Student: The target is the extracellular membrane protein CFEM domain-containing protein of Zymoseptoria tritici: MHLKNYLLVAAATVLGAVDARARVRCESALTPDATMRTVCWPNGGYTDLNDGKNCCIGDGHVGDFFKKCAAQKHGKIVGIQPNTCP

The starting antibody Fv, numbered sequentially along each chain, is: VH: QVQLVQSGAEVKETGESLNISCKVSGNSFTYHWISWVRQMPGNGLEWMGRIFLGDSDTNYRPSFQGHVTISADKSTSTAYLQWRSLKASDTAMYYCARYLPPPPPYPGSEDDTDIWGQGTMVTVSS VL: EIVMTQSPLTLPVTPGAPASISCRSSQSLLEGDVDYFVDWYLQKPGQSPQLLIYLDSYRYSGVPDRFSGSGSGTDFTLKISRVEAEDVGVYYCMQLLLYVDFGQGTRLEIK

Backbone model:
């Protein structure tokens, strides 16, 4: 009973998450790699394969992305494009 | 499948100019940061700077700023390292590298690997 | 600029024995509450460097599980549980915080 419910929820969550991803970018005084490793990935984002300056992240985590970016030395949000990441 | 192919070895004299290249071949719809790394004879690796091929956004290690120029040509997916006036201390192996941050796996992408060019040996005689 | 200091600079090892390479940063690789990480590279004789370990402890694709990494803050370690002849070369730690900074290298040799 419970295992079937977990599988159905997990499948629906995966499918829904793909459609909710925004393309966001944080610029800071750190290297681009350090920025992505600290701002994007820990918040459940992944590197945009079409432009490695961008993070693809779920809408529910855009706020966390903003907080982490603002915490970076000279951190600035540069560009927000909702629902443009696969 | 993606490769960084560097220009051939150079033998130069002090005071000459030089431009060496690093071409990204393979899947060209993905733009990344290309770094230049120096290795002087018998010494370790030394990061010089990087460029984003898509818009030429460039970062230098301060000790190299003003001594070399890093540039790119987006239409040919090529990065360049340039000297206006070579010194004997510029004798080294020069690598270009694409440091892809290894992301959490994105389904279906083998192209997000860390890749180094084969190196370009530059010899500067005084 | 962050100075990455490796120890030892030369490491002779009997085949099959363990090896350990230390890397220390001149300042903490913490920015705010965030740990930044060290990557490890191997440059075999006559070759370009190749990635072994990223984010302190993750093995790059195709790297044998006898390689492991750990550490944080200022102290980082690469371990090889059983050294093989193919492991000969120069090992570099690297950090990406403000600039890209390599350690001076550790040359692993089979004795």
């Amino acid at each position: 009973m419970h295992l079937k419910n977990y599988l159905l929820v997990a499948a629906a969550t995966v499918l829904g998450a793909v459609d909710a991803r925004a393309r966001v970018r944080c610029e800071s005084a750190l290297t681009p790699d350090a920025t992505m490793r600290t701002v994007c990935w820990p918040n459940g984002g992944y590197t945009d394969l079409n432009d490695g300056k961008n993070c693809c992240i779920g809408d529910g985590h855009v706020g966390d992305f903003f907080k982490k970016c603002a915490a970076q030395k000279h951190g600035k949000i540069v560009g927000i494009q909702p629902n443009t990441c696969p | 499948q993606v490769q960084l192919v560097q220009s051939g070895a150079e033998v130069k004299e002090t005071g000459e100019s030089l431009n060496i290249s690093c071409k990204v071949s393979g899947n060209s719809f993905t733009y990344h940061w290309i770094s230049w790394v120096r290795q002087m004879p018998g010494n370790g690796l030394e990061w010089m700077g990087r460029i984003f091929l898509g818009d030429s956004d460039t970062n230098y290690r301060p000790s190299f700023q003003g001594h070399v120029t890093i540039s790119a040509d987006k239409s040919t997916s090529t990065a360049y390292l340039q000297w206006r006036s070579l010194k004997a201390s510029d004798t080294a192996m020069y690598y270009c590298a694409r440091y892809l941050p290894p992301p959490p796996p994105y389904p279906g992408s083998e192209d997000d690997t860390d890749i180094w060019g084969q190196g370009t040996m530059v010899t500067v005689s005084s | 600029e962050i100075v990455m200091t490796q120890s030892p600079l030369t490491l002779p090892v009997t085949p099959g024995a363990p090896a350990s390479i230390s890397c220390r940063s001149s300042q903490s690789l913490l920015e705010g509450d965030v740990d930044y990480f060290v990557d490890w590279y191997l440059q075999k004789p006559g070759q370009s460097p190749q990635l072994l370990i990223y984010l302190d402890s993750y093995r790059y694709s195709g790297v044998p599980d006898r390689f492991s990494g750990s550490g944080s803050g200022t102290d980082f370690t690469l371990k090889i549980s059983r050294v093989e002849a193919e492991d000969v070369g120069v090992y570099y730690c690297m950090q990406l915080l403000l600039y890209v900074d390599f350690g001076q290298g550790t040359r692993l040799e089979i004795k």

Tutor: Every structure and effect on binding here comes from computation, not experiment.

Student: What does VH Y31E do?

Tutor: Tyr31, in CDR-H1, grazes the target's Asn50, Asp51 and Gly52. The predicted effect is negative, and the mutant cannot be placed reliably on the target. Trading a ring for a negative charge near Asp51 may be unfavorable.

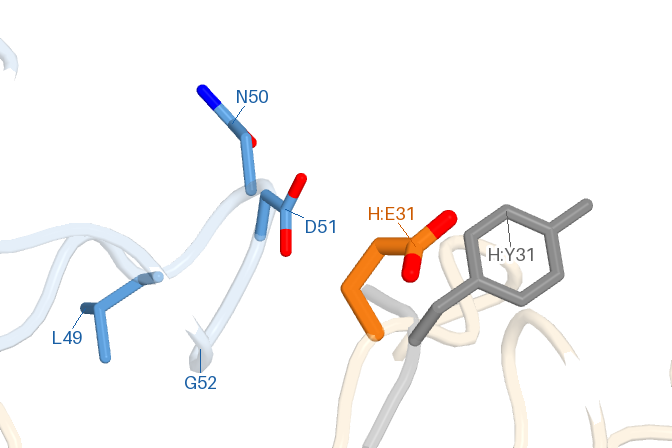
VH Y31E beside target Leu49 to Gly52, with the old side chain gray, the new one orange and target residues blue. Each close-up shows one of several predicted models, with close polar atoms joined by dashes; the discussion ignores those that don't recur across predictions.

Student: And VH F29L?

Tutor: Phe29, also in CDR-H1, has no lasting contact with the target. The mutant is a poorer predicted binder, with an uncertain pose. Contacts don't explain this, though the ring may support the loop's shape.

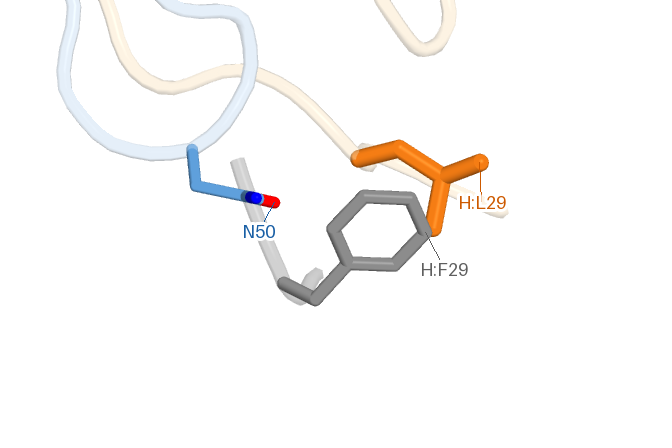
VH F29L overlaid on the earlier pose, near target Asn50.

Student: What about VH Y31I/VL E31D?

Tutor: VH Tyr31 skims the target's Asn50 to Gly52, while VL Glu31, in CDR-L1, brushes its Leu30 and Lys73. Together the mutations have a negative predicted effect and leave no dependable pose. Losing the ring may matter again, but the shorter VL acid could also be responsible.

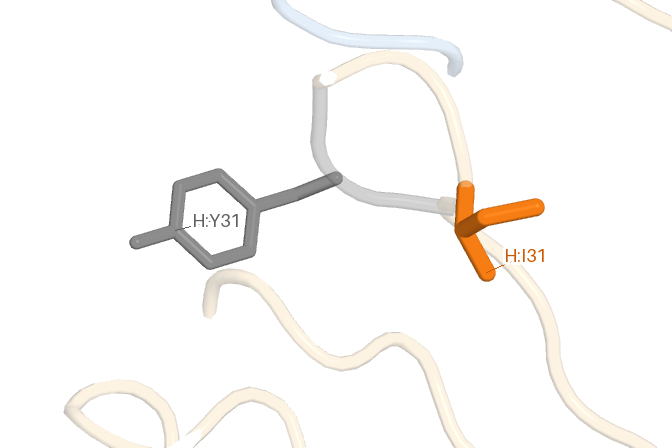
VH Y31I overlaid on the earlier pose, with no target residue close enough to draw.

Student: How does VH R50F/S109D fare?

Tutor: Arg50, in CDR-H2, rests against the target's Thr31 and Pro32; Ser109, in CDR-H3, makes no regular contact. This is a poorer predicted binder, and its placement is unclear. Phenylalanine lacks arginine's charge and hydrogen-bond donors, but the added aspartate's share cannot be separated.

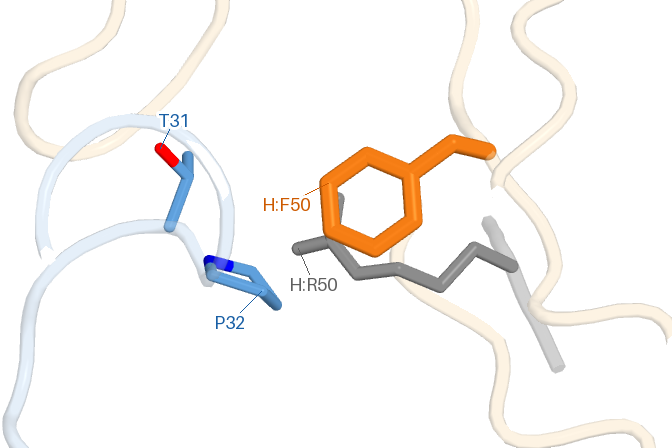
VH R50F with target Thr31 and Pro32.

Student: What happens with VL L96G?

Tutor: Leu96, in CDR-L3, lies against Asp33 and Arg37 in a helical stretch of the target. The predicted effect is negative, with no trustworthy pose. Glycine probably leaves a gap there and loosens the loop.

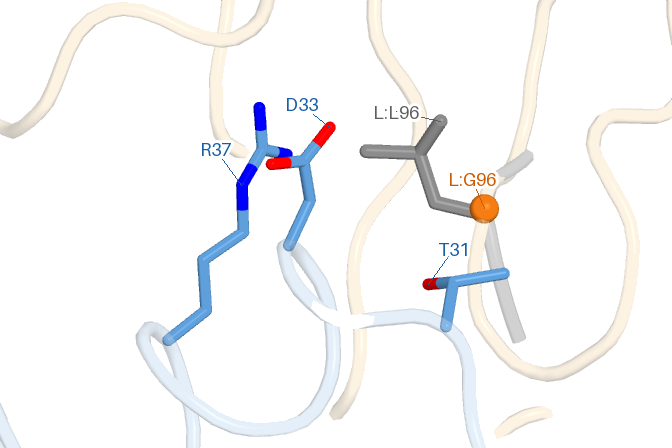
VL L96G overlaid on the earlier pose, with target Thr31, Asp33 and Arg37.

Student: And VL D39Y?

Tutor: Asp39, in CDR-L1, forms a salt bridge with the target's Arg37. Tyrosine makes a poorer predicted binder that finds no settled position. A bulky neutral ring cannot replace the charge pair, which likely accounts for this. The starting Fv remains the working design.

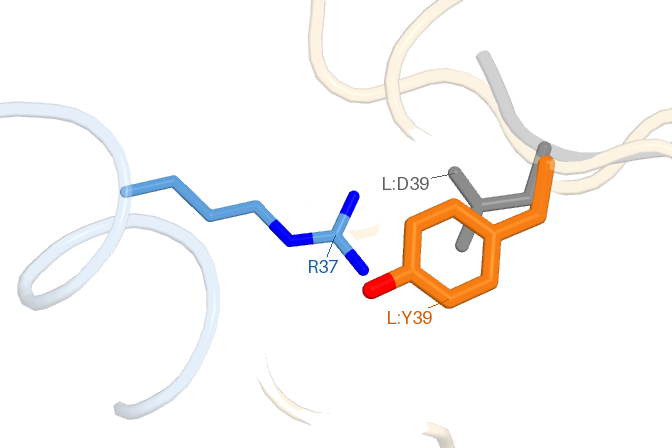
VL D39Y overlaid on the earlier pose, with target Arg37.

Student: What comes of VH Y99F/P102T?

Tutor: Both are in CDR-H3, where Tyr99 grazes the target's Asp33 and Pro102 sits against its Trp41. The predicted effect is strongly positive, and this becomes the working design. The pose shifts: Phe99 still grazes Asp33, Thr102 lightly meets the target's Trp41, Tyr46 and Thr47, and the backbone of VH Pro101 gains a hydrogen bond to Thr47. Removing a proline may let this stiff loop adapt to the target, though neither mutation can be credited alone.

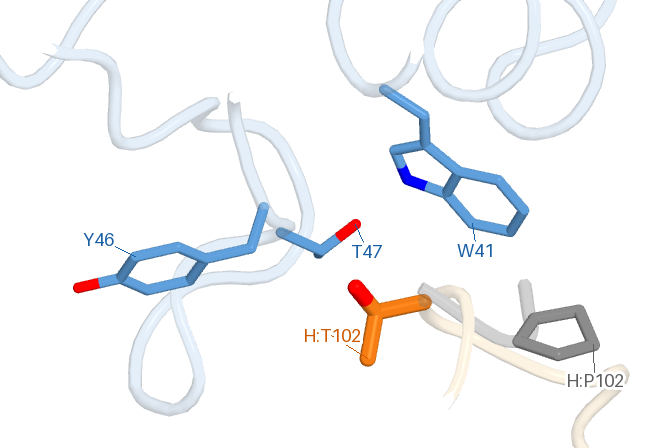
VH P102T with target Trp41, Tyr46 and Thr47, the old binder overlaid on the new pose.

Student: What does VL D35R do to that design?

Tutor: Asp35, in CDR-L1, makes only faint contact with the target's Thr38. The mutant is a much poorer predicted binder. Arg35 keeps that faint contact, and VH Pro101 picks up the target's Leu49, so contacts don't explain the drop. Reversing the charge of a loop near the target's Lys68 may be the cost.

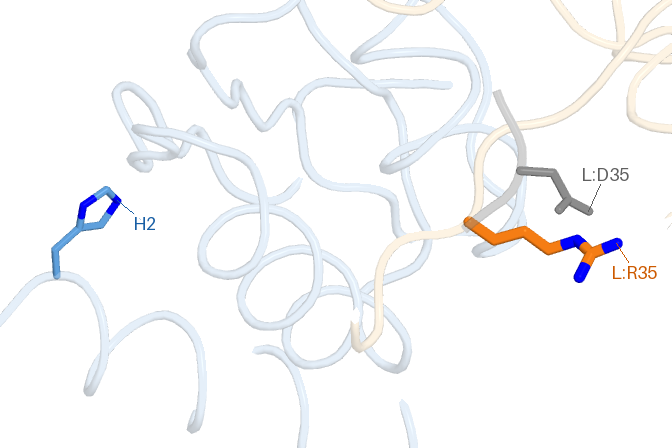
VL D35R with target His2.

Student: And VL F37K?

Tutor: Phe37, in the same loop, has no consistent target contact. The predicted effect is negative. Lys37 makes none either, so the cause is unclear; lost support for the loop and the added positive charge are both possible.

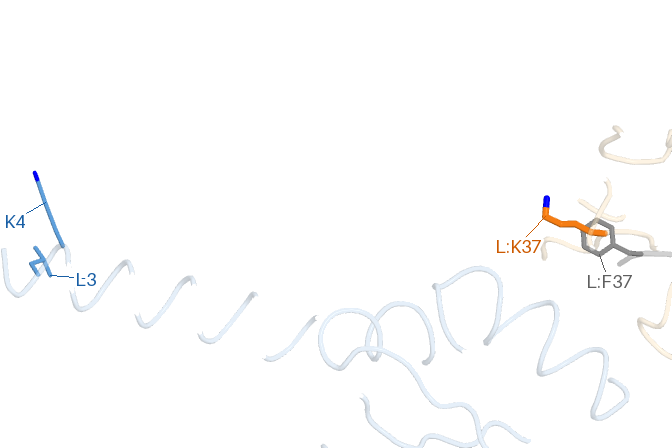
VL F37K with target Leu3 and Lys4.

Student: How about VH P103F/VL Y58M?

Tutor: VH Pro103, in CDR-H3, contacts the target's Leu7 and Trp41. VL Tyr58, in CDR-L2, lies against its Lys4 and Leu7 and hydrogen-bonds to the Lys4 backbone. The pair gives a poorer predicted binder. Phe103 keeps the proline's partners and VH Thr102 gains the target's Leu49, but Met58 loses touch with the target. That loss is a plausible cause, though it isn't isolated.

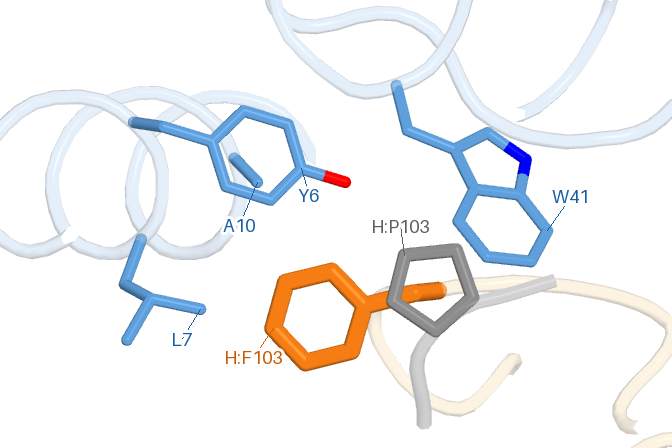
VH P103F with target Tyr6, Leu7, Ala10 and Trp41.

Student: What about VL D33Y?

Tutor: This aspartate in CDR-L1 forms a salt bridge with the target's Lys68. Replacing it has a negative predicted effect. The tyrosine leans on the target's Ala71 instead, and that small nonpolar contact apparently does not repay the lost charge pair.

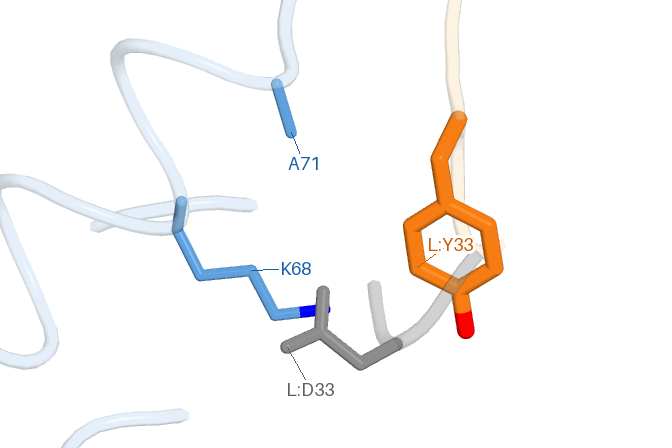
VL D33Y with target Lys68 and Ala71, the old binder overlaid on the new pose.

Student: And VL L97G?

Tutor: Leu97, in CDR-L3, rests on the target's Leu30 and shares a backbone hydrogen bond with its Thr31. The mutant is a better predicted binder and becomes the working design. Gly97 only brushes the target's Leu30, Thr31 and Ala34, and VH Asp57 loses its salt bridge to Lys53. However, VH Trp33 and Asn59 now reach the target's Thr31, and VH Thr102 its Leu49. Removing the side chain may let VH settle closer.

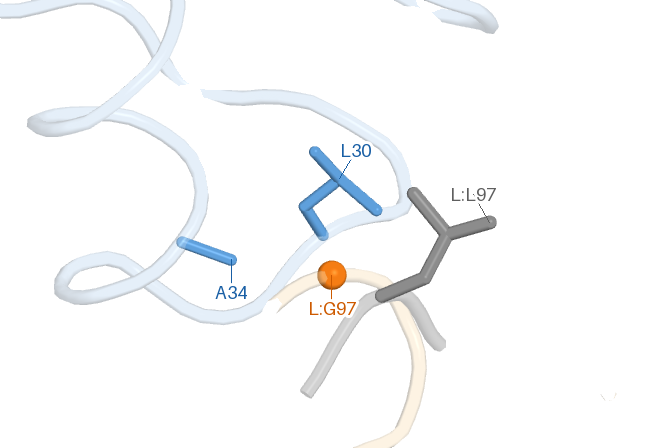
VL L97G with target Leu30 and Ala34.

Student: What does VH Y31D do?

Tutor: Tyr31 now lies against the target's Asn50 and Asp51. The predicted effect is strongly negative, and the pose becomes unreliable. Repulsion from Asp51 could contribute, but the lost ring is what the glutamate, isoleucine and aspartate mutants share, so this target loop probably favors a broad aromatic surface.

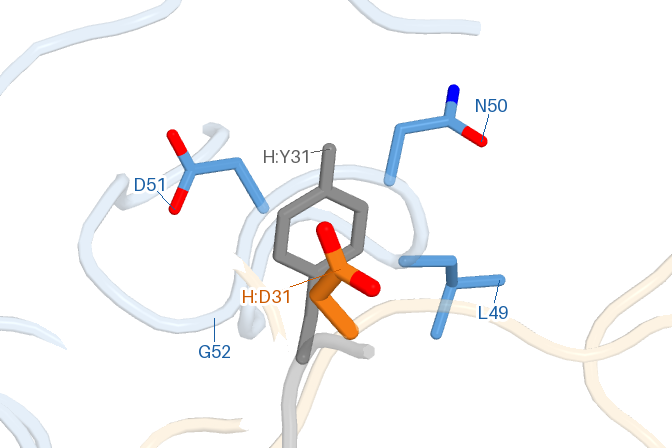
VH Y31D with target Leu49, Asn50, Asp51 and Gly52.

Student: And VH W33Y?

Tutor: Trp33, in CDR-H1, covers the target's Thr31, Pro32 and Asp33. Here the predicted effect is positive, and the mutation joins the working design. Tyr33 keeps Pro32 and Asp33 while giving up Thr31, and VH Phe29 gains the target's Leu49. The smaller ring may preserve the aromatic contact with proline while letting CDR-H1 sit more snugly.

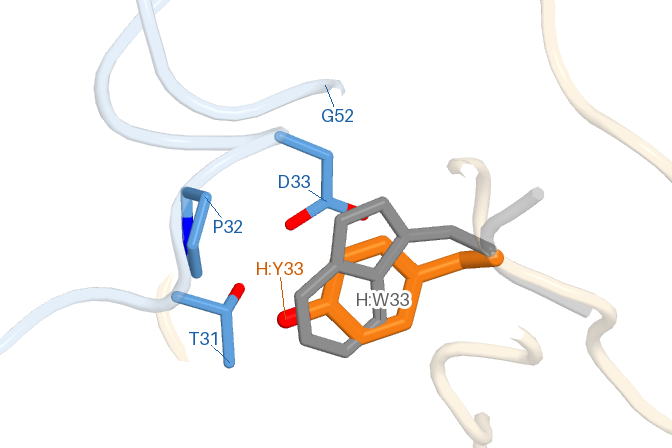
VH W33Y with target Thr31, Pro32, Asp33 and Gly52.

Student: How does VH F52W/F99R turn out?

Tutor: Phe52, in CDR-H2, lies against the target's Lys53, and Phe99 just reaches its Arg37. The mutant is a far poorer predicted binder, without a credible pose. Tryptophan might crowd Lys53, or the new arginine might repel Arg37; the two effects cannot be told apart.

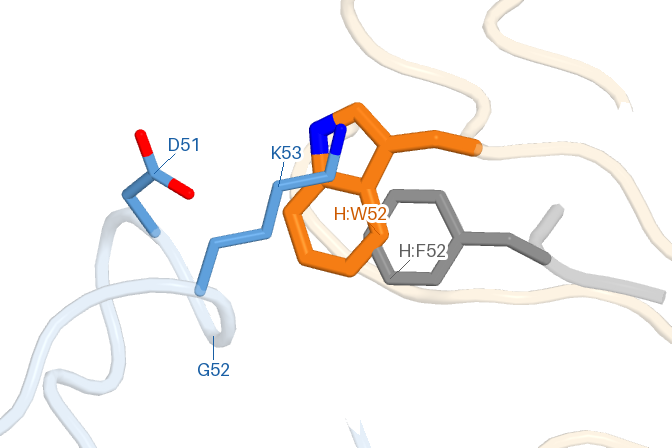
VH F52W with target Asp51, Gly52 and Lys53.

Student: What about VH P101E/VL D33M?

Tutor: Both residues make backbone hydrogen bonds, VH Pro101 to the target's Thr47 and VL Asp33 to its Lys68. The predicted effect is negative. Glu101 keeps its bond, as a backbone contact can, but Met33 loses Lys68 and merely grazes the target's Ala71. VH Asp112 also loses the target's Leu49. This fits a preference for aspartate at VL 33, though the lost proline may matter too.

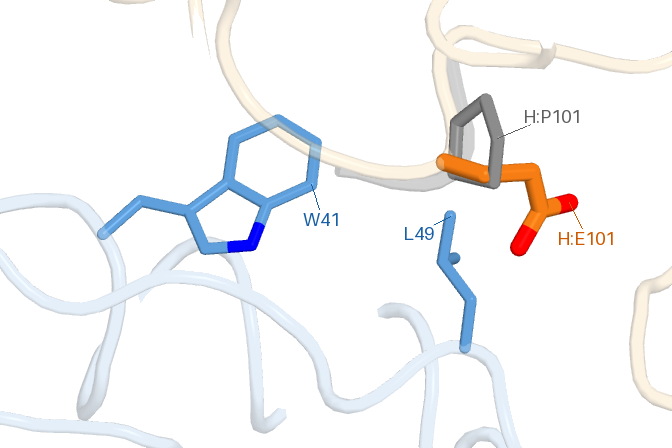
VH P101E with target Trp41 and Leu49.

Student: Which design is best overall?

Tutor: The one carrying VH W33Y/Y99F/P102T and VL L97G. It is a far better predicted binder than the start, with a confidently modelled interface: VH: QVQLVQSGAEVKETGESLNISCKVSGNSFTYHYISWVRQMPGNGLEWMGRIFLGDSDTNYRPSFQGHVTISADKSTSTAYLQWRSLKASDTAMYYCARFLPTPPPYPGSEDDTDIWGQGTMVTVSS VL: EIVMTQSPLTLPVTPGAPASISCRSSQSLLEGDVDYFVDWYLQKPGQSPQLLIYLDSYRYSGVPDRFSGSGSGTDFTLKISRVEAEDVGVYYCMQLGLYVDFGQGTRLEIK

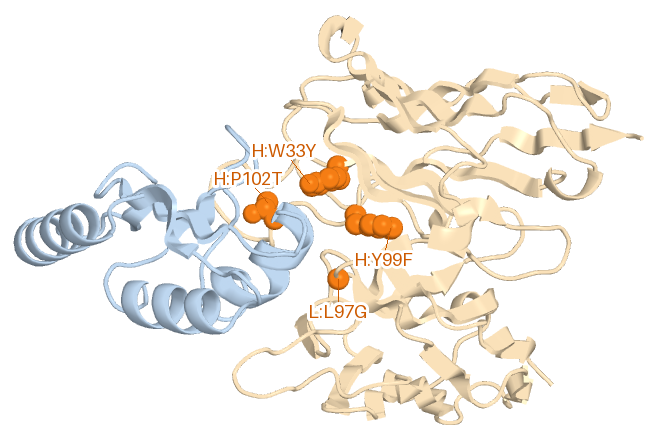
The final complex, with the target pale blue, the binder pale orange and side chains that differ from the start as orange spheres.

Student: So what does this target want from a binder?

Tutor: The predictions favor acidic partners for its basic residues. In the final model, VL Asp39 pairs with the target's Arg37, VL Asp35 with Lys68 and VH Asp55 with Lys53, while VL Asp33 also hydrogen-bonds to Lys68. Conversely, VH Arg50 pairs with the target's Asp33 and hydrogen-bonds to its Thr31.

They also favor rings in VH: Tyr31 and Phe29 at the target's Leu49 loop, Tyr33 on its Pro32, and Phe52 on its Lys53. In CDR-H3, Leu100, Pro103 and Tyr106 cover the target's Trp41 and Tyr46, while Pro101 and the small, polar Thr102 hydrogen-bond to its Thr47. That threonine arrived together with VH Phe99, so the two are best kept as a pair.

In CDR-L3, the predictions favor leucine at VL 96, against the target's helix, but glycine at 97. They disfavor acids at VH 31, new positive charges in CDR-L1, and tyrosine in place of VL Asp33 or Asp39. Even rings with no steady contact deserve caution, since VH Phe29 and VL Phe37 both resist replacement before they reach the target in the final model.